Engineer: A tryptophan marks one end of this site on an M48 family metallopeptidase from Actinomycetota. The target sequence is MPVDQRDRHVDNLVARVERQRSAEHIDLLDRAQTLSRRFDLPRPTSVQWSARQKLRWGSCTPSEGSIRISDRMASFPAWVIDYVLVHELAHLTEPNHSRRFHELVAAYPKAERAEGFLIAVSLGHAGDLADAPQQCVVDLQ

The starting design, a 71-residue minibinder, is GPSRRELIREYRRTLRLLRKYQLGMIAIIREGAAREGIKDRAKIQAAIREVREDVARRRAATIRRYRRLLQ

Here is the predicted structure of the unmutated complex.
Amino acid sequence: MPVDQRDRHVDNLVARVERQRSAEHIDLLDRAQTLSRRFDLPRPTSVQWSARQKLRWGSCTPSEGSIRISDRMASFPAWVIDYVLVHELAHLTEPNHSRRFHELVAAYPKAERAEGFLIAVSLGHAGDLADAPQQCVVDLQ
Amino acid sequence: GPSRRELIREYRRTLRLLRKYQLGMIAIIREGAAREGIKDRAKIQAAIREVREDVARRRAATIRRYRRLLQ
Repeated sequence: MPVDQRDRHVDNLVARVERQRSAEHIDLLDRAQTLSRRFDLPRPTSVQWSARQKLRWGSCTPSEGSIRISDRMASFPAWVIDYVLVHELAHLTEPNHSRRFHELVAAYPKAERAEGFLIAVSLGHAGDLADAPQQCVVDLQ
Repeated sequence: GPSRRELIREYRRTLRLLRKYQLGMIAIIREGAAREGIKDRAKIQAAIREVREDVARRRAATIRRYRRLLQ
């Protein structure tokens, strides 16, 4: 095996470990329950980091009261993570991006800035706005 | 083709996306500077100015495009 290939493999492993360490320092359920009380949103049963959320930043299963957040966000600012939590908490009662859903999410004061953060991360430095999500950056499908 | 009302709606949506993109890029610059311990305010402000200039160019291009389409 070439030395460059071994070094690249080790770097990838270290990156995974660093993401997991960042995730371990964040109690998502506690954060989501605090946000639920503060903004009068539905109370979740469970909130978990997910390595499987590659195409979305978050998702929920309303019948179970469960929320999943992409572990790619573990190193993001807390106020961005909180935005995605508010977004998914609102989905526990409003499954569509209705007027009511937008009103619920707008109660979070940093919603626009956090949405912008995710748009910028998704598009990168030289991103084309034609490639921006048509509906919602959190649900990037 | 799209109606005049649809074009106006997409124009407004694009402008809102540009505003959000600018806010996001500025937030990324500030978070990155804080994380790396960069305290040079002139350097941080220069990076922010470059983002504002880029967004201004994209905004102008958007206005030209939709003015042409709505003609």

Analyst: That is the target's Trp79, and the binder's first helix makes most of the contacts. All structures and outcomes here are computed, not measured. Each trial is compared with the baseline, the best design so far.

Engineer: The binder's Tyr21 rests on the target's Ala120 and hydrogen-bonds to the His125 backbone. Should tyrosine 21 to alanine keep, gain or lose binding?

Analyst: A large loss is predicted, with no reliable pose. Alanine probably leaves a gap where the ring sat, and it has no hydroxyl to offer.

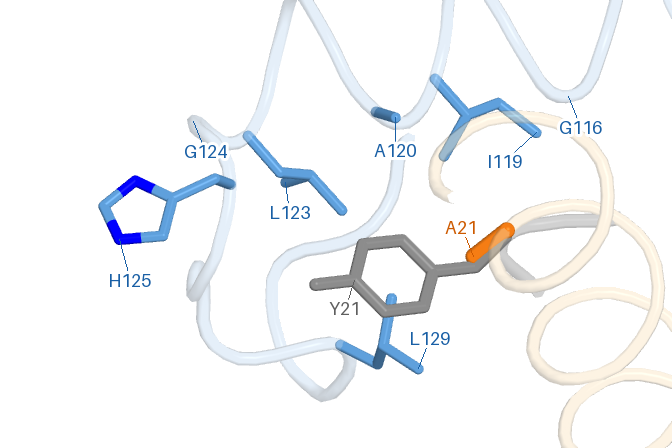
Tyrosine 21 to alanine near Ala120 and His125, with the old side chain gray, the new one orange and target residues blue. Here and below, any dashes link polar atoms that lie close in one sampled model; the discussion ignores those that don't recur across predictions.

Engineer: Take lysine 20 to serine, methionine 25 to leucine and alanine 27 to glutamate. Lys20 lies against the target's Glu112, Glu115 and Ile119, forming a salt bridge with Glu115. Met25 touches Ala120, and Ala27 touches Trp79. Tell me if binding suffers.

Analyst: Yes, severely, in the prediction. No clear pose emerges. Losing the salt bridge may matter, but the effects can't be separated.

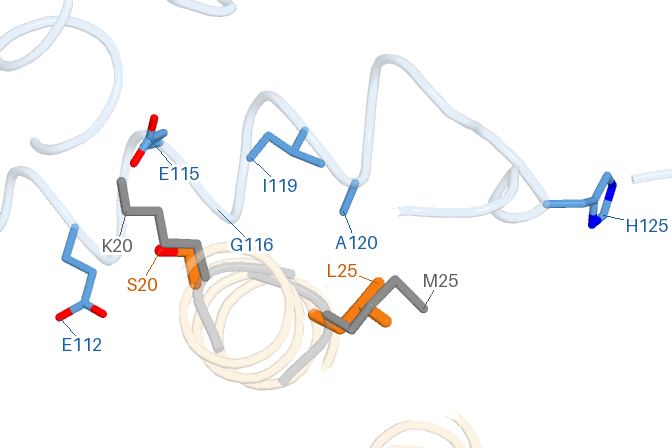
Lysine 20 to serine and methionine 25 to leucine, near Glu115, Ile119 and Ala120.

Engineer: Does lysine 20 to histidine alone, at that salt bridge, compromise recognition?

Analyst: Yes, predicted recognition falls sharply, and the placement is uncertain. Histidine is shorter and mostly neutral, so it likely pairs poorly with Glu115.

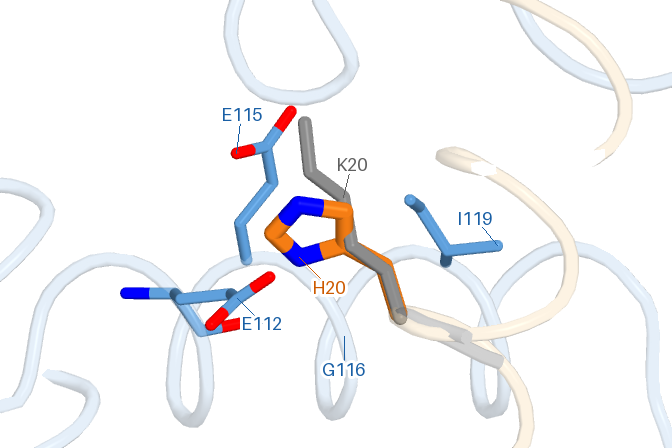
Lysine 20 to histidine, overlaid on the earlier pose near Glu115 and Ile119.

Engineer: What is expected from arginine 19 to histidine, glycine 24 to proline and glutamate 31 to alanine? Arg19 pairs with the target's Glu112, and Gly24 grazes Gly116, Phe117 and Ala120. Glu31 touches Pro77 and hydrogen-bonds to Trp79.

Analyst: Much weaker predicted binding, without a dependable pose. Proline could distort the helix, and the other mutations remove polar partners; any might be responsible.

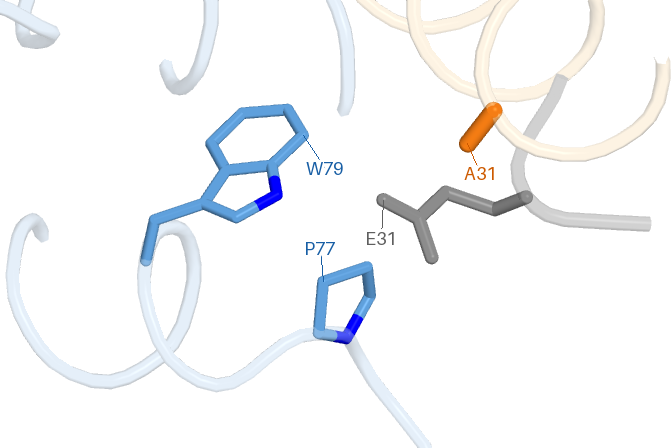
Glutamate 31 to alanine, overlaid on the earlier pose beside Pro77 and Trp79.

Engineer: Tell me if glutamate 31 to arginine, at that Trp79 contact, compromises binding.

Analyst: It does: the modelled loss is large and the pose unresolved. Tryptophan's ring NH donates a hydrogen bond, so it probably needs an acceptor, which arginine's side chain is not.

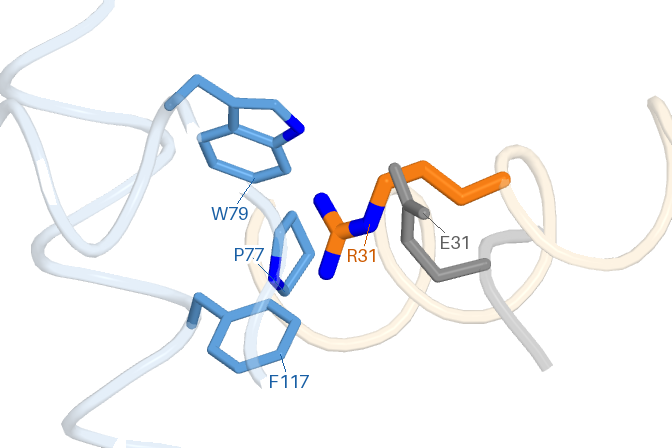
Glutamate 31 to arginine, overlaid on the earlier pose near Pro77, Trp79 and Phe117.

Engineer: The binder's Ala27 also sits against Trp79. Does alanine 27 to histidine impair recognition?

Analyst: Yes, heavily, by prediction. The binder finds no convincing position, perhaps because a ring crowds the space a methyl fits.

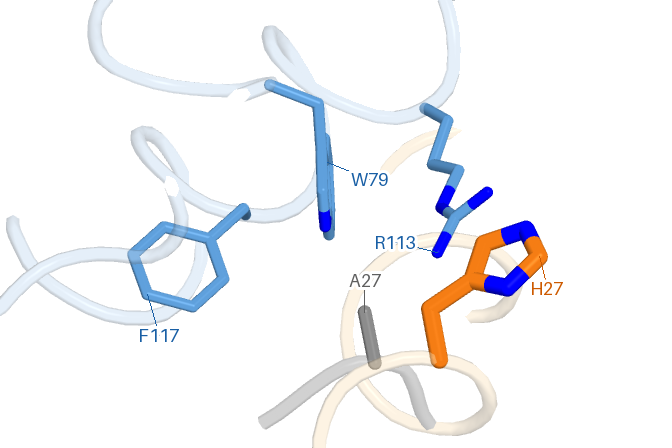
Alanine 27 to histidine near Trp79, Arg113 and Phe117.

Engineer: Consider glutamate 10 to arginine, arginine 13 to tryptophan and arginine 58 to lysine. Glu10 has no lasting contact. Arg13 touches the target's Gln134 and hydrogen-bonds to the Pro133 backbone, while Arg58 bonds to the Gly127 backbone. Keep, gain or lose?

Analyst: Likely to gain binding, and this becomes the baseline. Trp13 lies on Gln134, Arg10 brushes it, and Lys58 skims Ala126 and Gly127. Elsewhere, the binder's Thr14 meets Ala130, Leu17 meets Ile119, and Arg65 pairs with Asp131. The binder may sit more snugly, but no single mutation earns the credit.

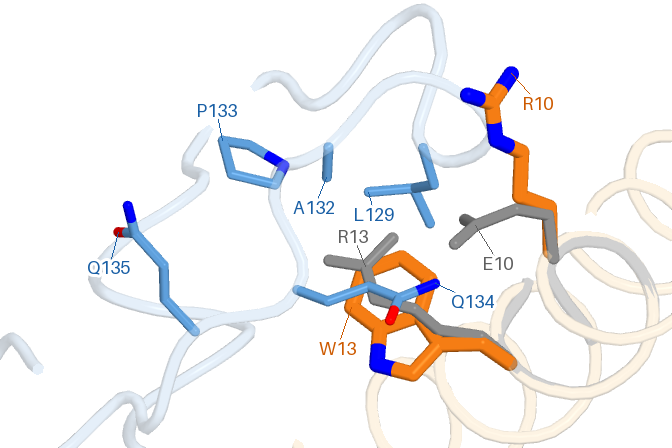
Arginine 13 to tryptophan and glutamate 10 to arginine near Pro133 and Gln134, with the old binder overlaid on the new pose.

Engineer: The binder's Arg30 makes no consistent contact. Tell me if arginine 30 to glutamate hurts binding.

Analyst: It doesn't; predicted binding strengthens, so the baseline takes it on. Glu30 forms a salt bridge with the target's Arg113, plausibly turning repulsion into attraction.

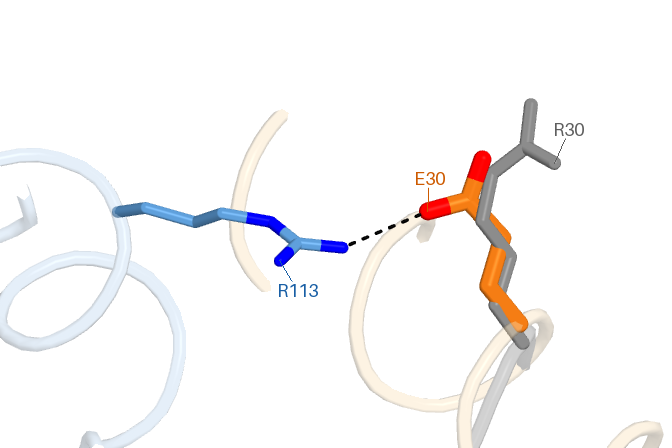
Arginine 30 to glutamate beside Arg113.

Engineer: Lys20 still lies on the target's Glu115 and Ile119. Does lysine 20 to asparagine compromise recognition?

Analyst: Yes, the computed drop is steep. Asn20 only brushes Glu112, Glu115, Gly116 and Ile119. A new hydrogen bond from the binder's Arg9 to Gln134 apparently can't replace the lost salt bridge and packing.

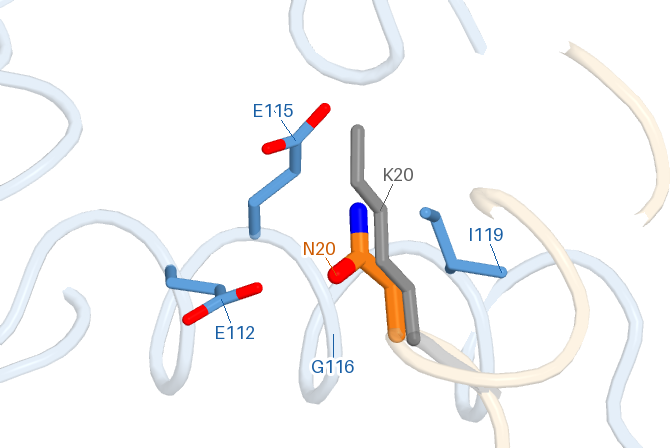
Asparagine replacing lysine 20 near Glu112, Glu115, Gly116 and Ile119.

Engineer: How should binding respond to lysine 20 to tyrosine, glycine 24 to glutamine and glutamate 31 to methionine? These positions hold the Glu115 salt bridge, the light touch on Gly116 and the Trp79 hydrogen bond, respectively.

Analyst: It is predicted to fall a long way, with no trustworthy pose. Lost polar pairings or crowding at position 24 could each contribute.

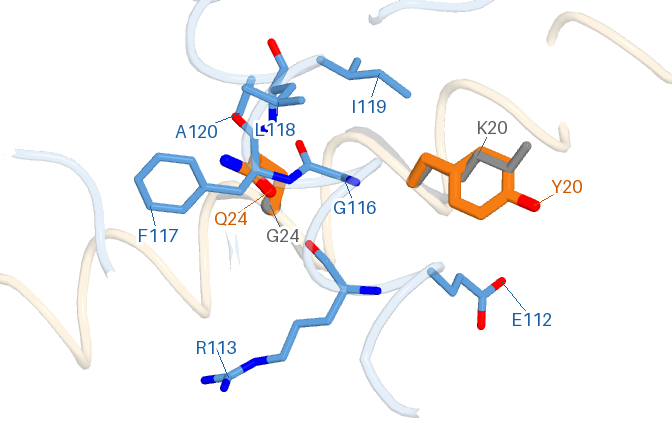
Lysine 20 to tyrosine and glycine 24 to glutamine, overlaid on the earlier pose near Gly116, Phe117 and Ile119.

Engineer: The binder's Met25 leans on Ala120. Tell me if methionine 25 to arginine weakens binding.

Analyst: No, modelled binding improves, giving a new baseline. Arg25 keeps the Ala120 contact, and the binder's Tyr21 gains a hydrogen bond to the Gly124 backbone. A small shift may help, though the contacts don't fully explain the gain.

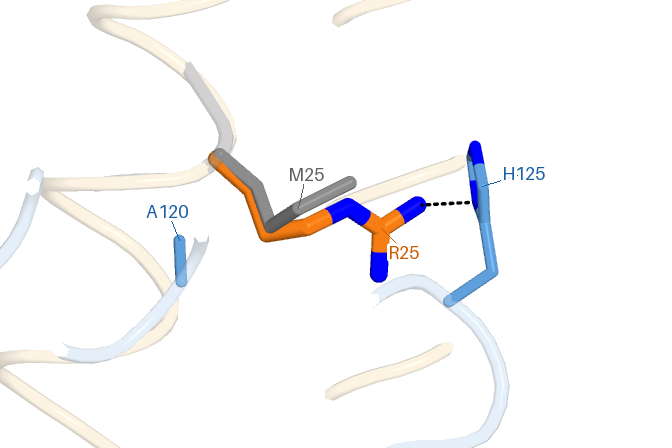
Methionine 25 to arginine near Ala120 and His125.

Engineer: The binder's Ile28 covers the target's Phe117 and Ala120. Does isoleucine 28 to asparagine disturb recognition?

Analyst: Yes, predicted recognition is far worse. The binder adopts another pose, with Asn28 against the target's Glu18 and hydrogen-bonded to Ser22. A polar amide presumably suits the original hydrophobic patch poorly.

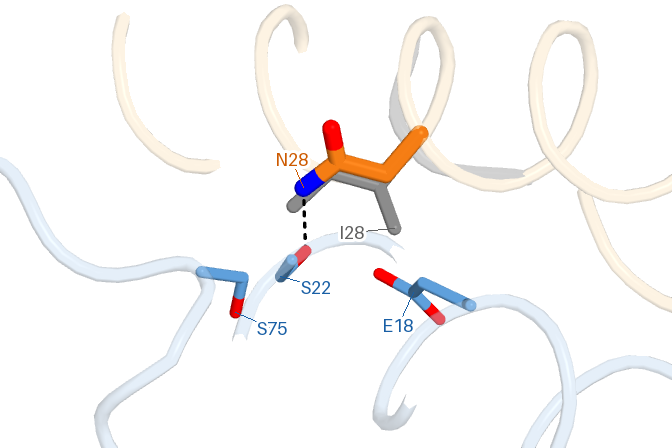
Isoleucine 28 to asparagine near the target's Glu18 and Ser22, with the old binder overlaid on the new pose.

Engineer: What is the forecast for leucine 17 to phenylalanine, lysine 20 to alanine and alanine 27 to aspartate? Leu17 contacts the target's Ile119 and Leu129, Lys20 pairs with Glu115, and Ala27 touches Trp79 and Arg113.

Analyst: A large predicted loss. Phe17 reaches Ile119, Leu123, Ala132 and Pro133, and the binder's Arg25 and Lys58 add hydrogen bonds, but Ala20 makes no salt bridge. Asp27 pairs with Arg113 while Glu30 loses that partner, and Glu31 releases Trp79. The new contacts seem not to repay those lost.

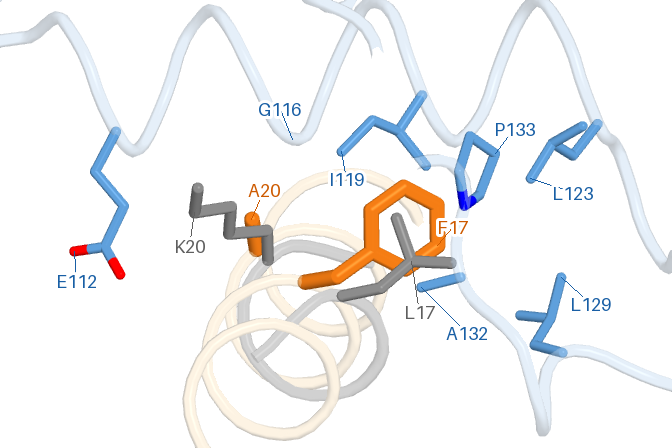
Leucine 17 to phenylalanine and lysine 20 to alanine near Ile119, Leu123 and Pro133.

Engineer: Tell me if lysine 20 to arginine, again facing Glu115 and Ile119, compromises binding.

Analyst: No, predicted binding is about the same, so the baseline keeps lysine. Arg20 preserves the salt bridge and packing, and also touches Glu112. Length with positive charge appears to be what counts.

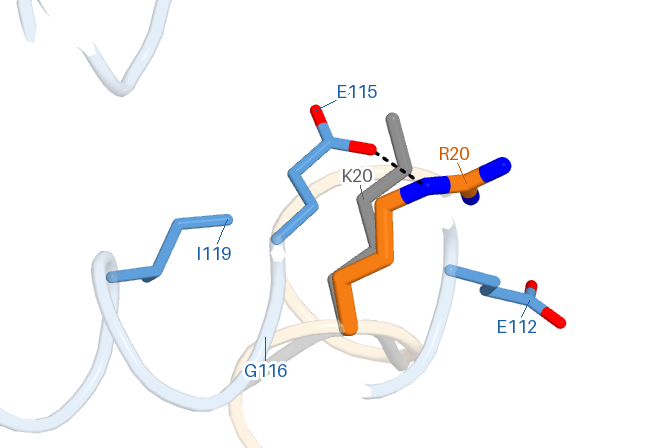
Lysine 20 to arginine near Glu112, Glu115 and Ile119.

Engineer: Leu18 touches the target's Leu129, Tyr21 lies over Ile119 and Ala120 while bonding to Gly124, and Glu30 pairs with Arg113. Do leucine 18 to phenylalanine, tyrosine 21 to asparagine and glutamate 30 to asparagine together compromise recognition?

Analyst: Yes, greatly, as modelled. Phe18 touches Ala126 and Leu129. Asn21 keeps the Gly124 bond and meets Leu129, but leaves Ile119 and Ala120, while Asn30 loses the salt bridge. The missing ring and charge are plausible causes, though neither is isolated here.

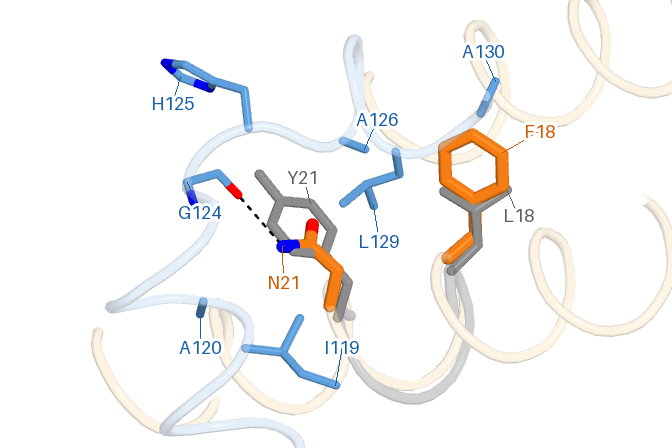
Tyrosine 21 to asparagine and leucine 18 to phenylalanine near Ala120, Gly124 and Leu129.

Engineer: The binder's Trp13 now spans Ala132, Pro133 and Gln134. Should tryptophan 13 to glutamine keep, gain or lose binding?

Analyst: Likely to keep it, and the baseline stands. Gln13 hydrogen-bonds to the Gln134 backbone, which may offset the lost packing.

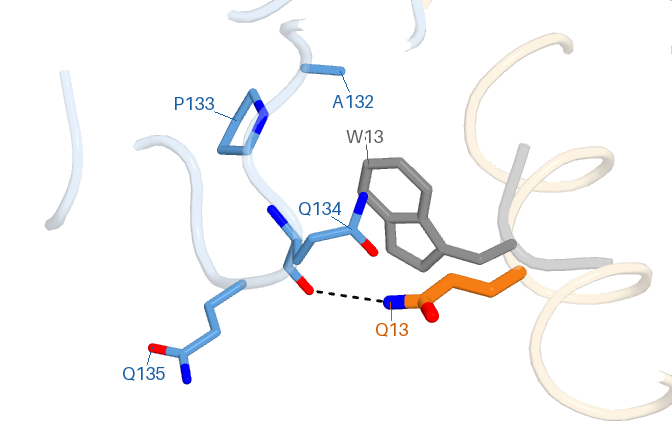
Tryptophan 13 to glutamine near Ala132, Pro133 and Gln134.

Engineer: Tell me if binding suffers with tryptophan 13 to serine, leucine 17 to tyrosine and glycine 24 to isoleucine. Trp13 lies on that same loop, Leu17 on Ile119 and Leu129, and Gly24 just meets the target's helix.

Analyst: Yes, predicted binding drops drastically, leaving no credible pose. Isoleucine may wedge the helices apart, but the other mutations could also be responsible.

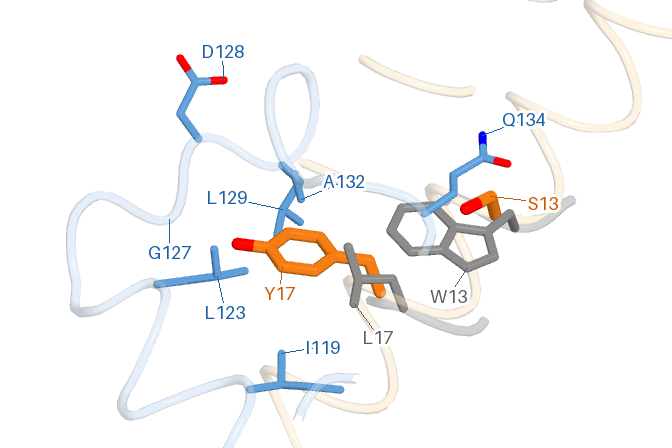
Leucine 17 to tyrosine and tryptophan 13 to serine, overlaid on the earlier pose near Ile119, Leu129 and Gln134.

Engineer: Arg65, on the binder's second helix, now only grazes Ala130. Does arginine 65 to threonine affect recognition?

Analyst: No, predicted recognition is essentially unchanged, as is the baseline. Thr65 has no lasting contact, and the binder's Leu17 trades Leu129 for Ala132. Position 65 seems peripheral.

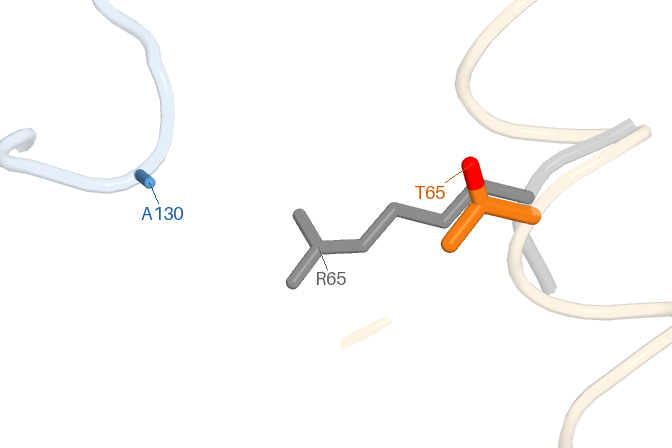
Arginine 65 to threonine near Ala130.

Engineer: Which design comes out best?

Analyst: The one carrying Arg10, Trp13, Arg25, Glu30 and Lys58. It is predicted to bind far better than the start, with a confidently modelled interface. Its sequence is GPSRRELIRRYRWTLRLLRKYQLGRIAIIEEGAAREGIKDRAKIQAAIREVREDVARKRAATIRRYRRLLQ

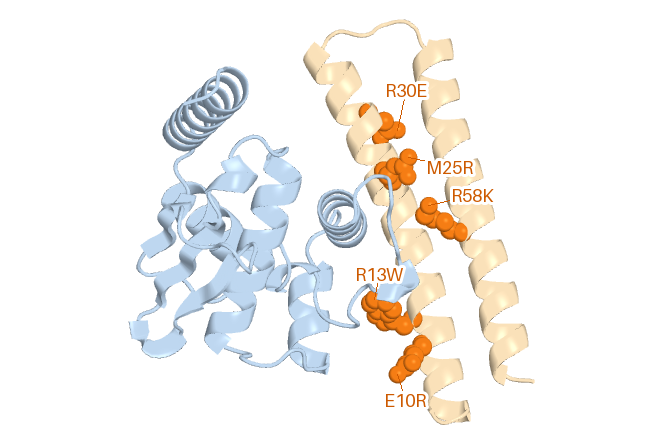
The final complex, with the target pale blue, the binder pale orange and side chains differing from the start as orange spheres.

Engineer: So what does this target want from a binder?

Analyst: The predictions favor a helix with a hydrophobic middle and matched charges alongside. Tyr21 and Ile28 cover the target's Ile119, Ala120 and Phe117, with Leu17 and Leu18 against Leu129. Position 20 wants lysine or arginine for Glu115, position 30 an acid for Arg113, and position 31 an acceptor such as glutamate for Trp79. Arginine suits position 25, while 13 and 65 have some latitude.

The predictions disfavor short or neutral residues at 20, removing the ring at 21, a polar residue at 28, bulk at 27 and positive charge at 31. Keeping Gly24 also looks prudent, although its replacements all come with other mutations.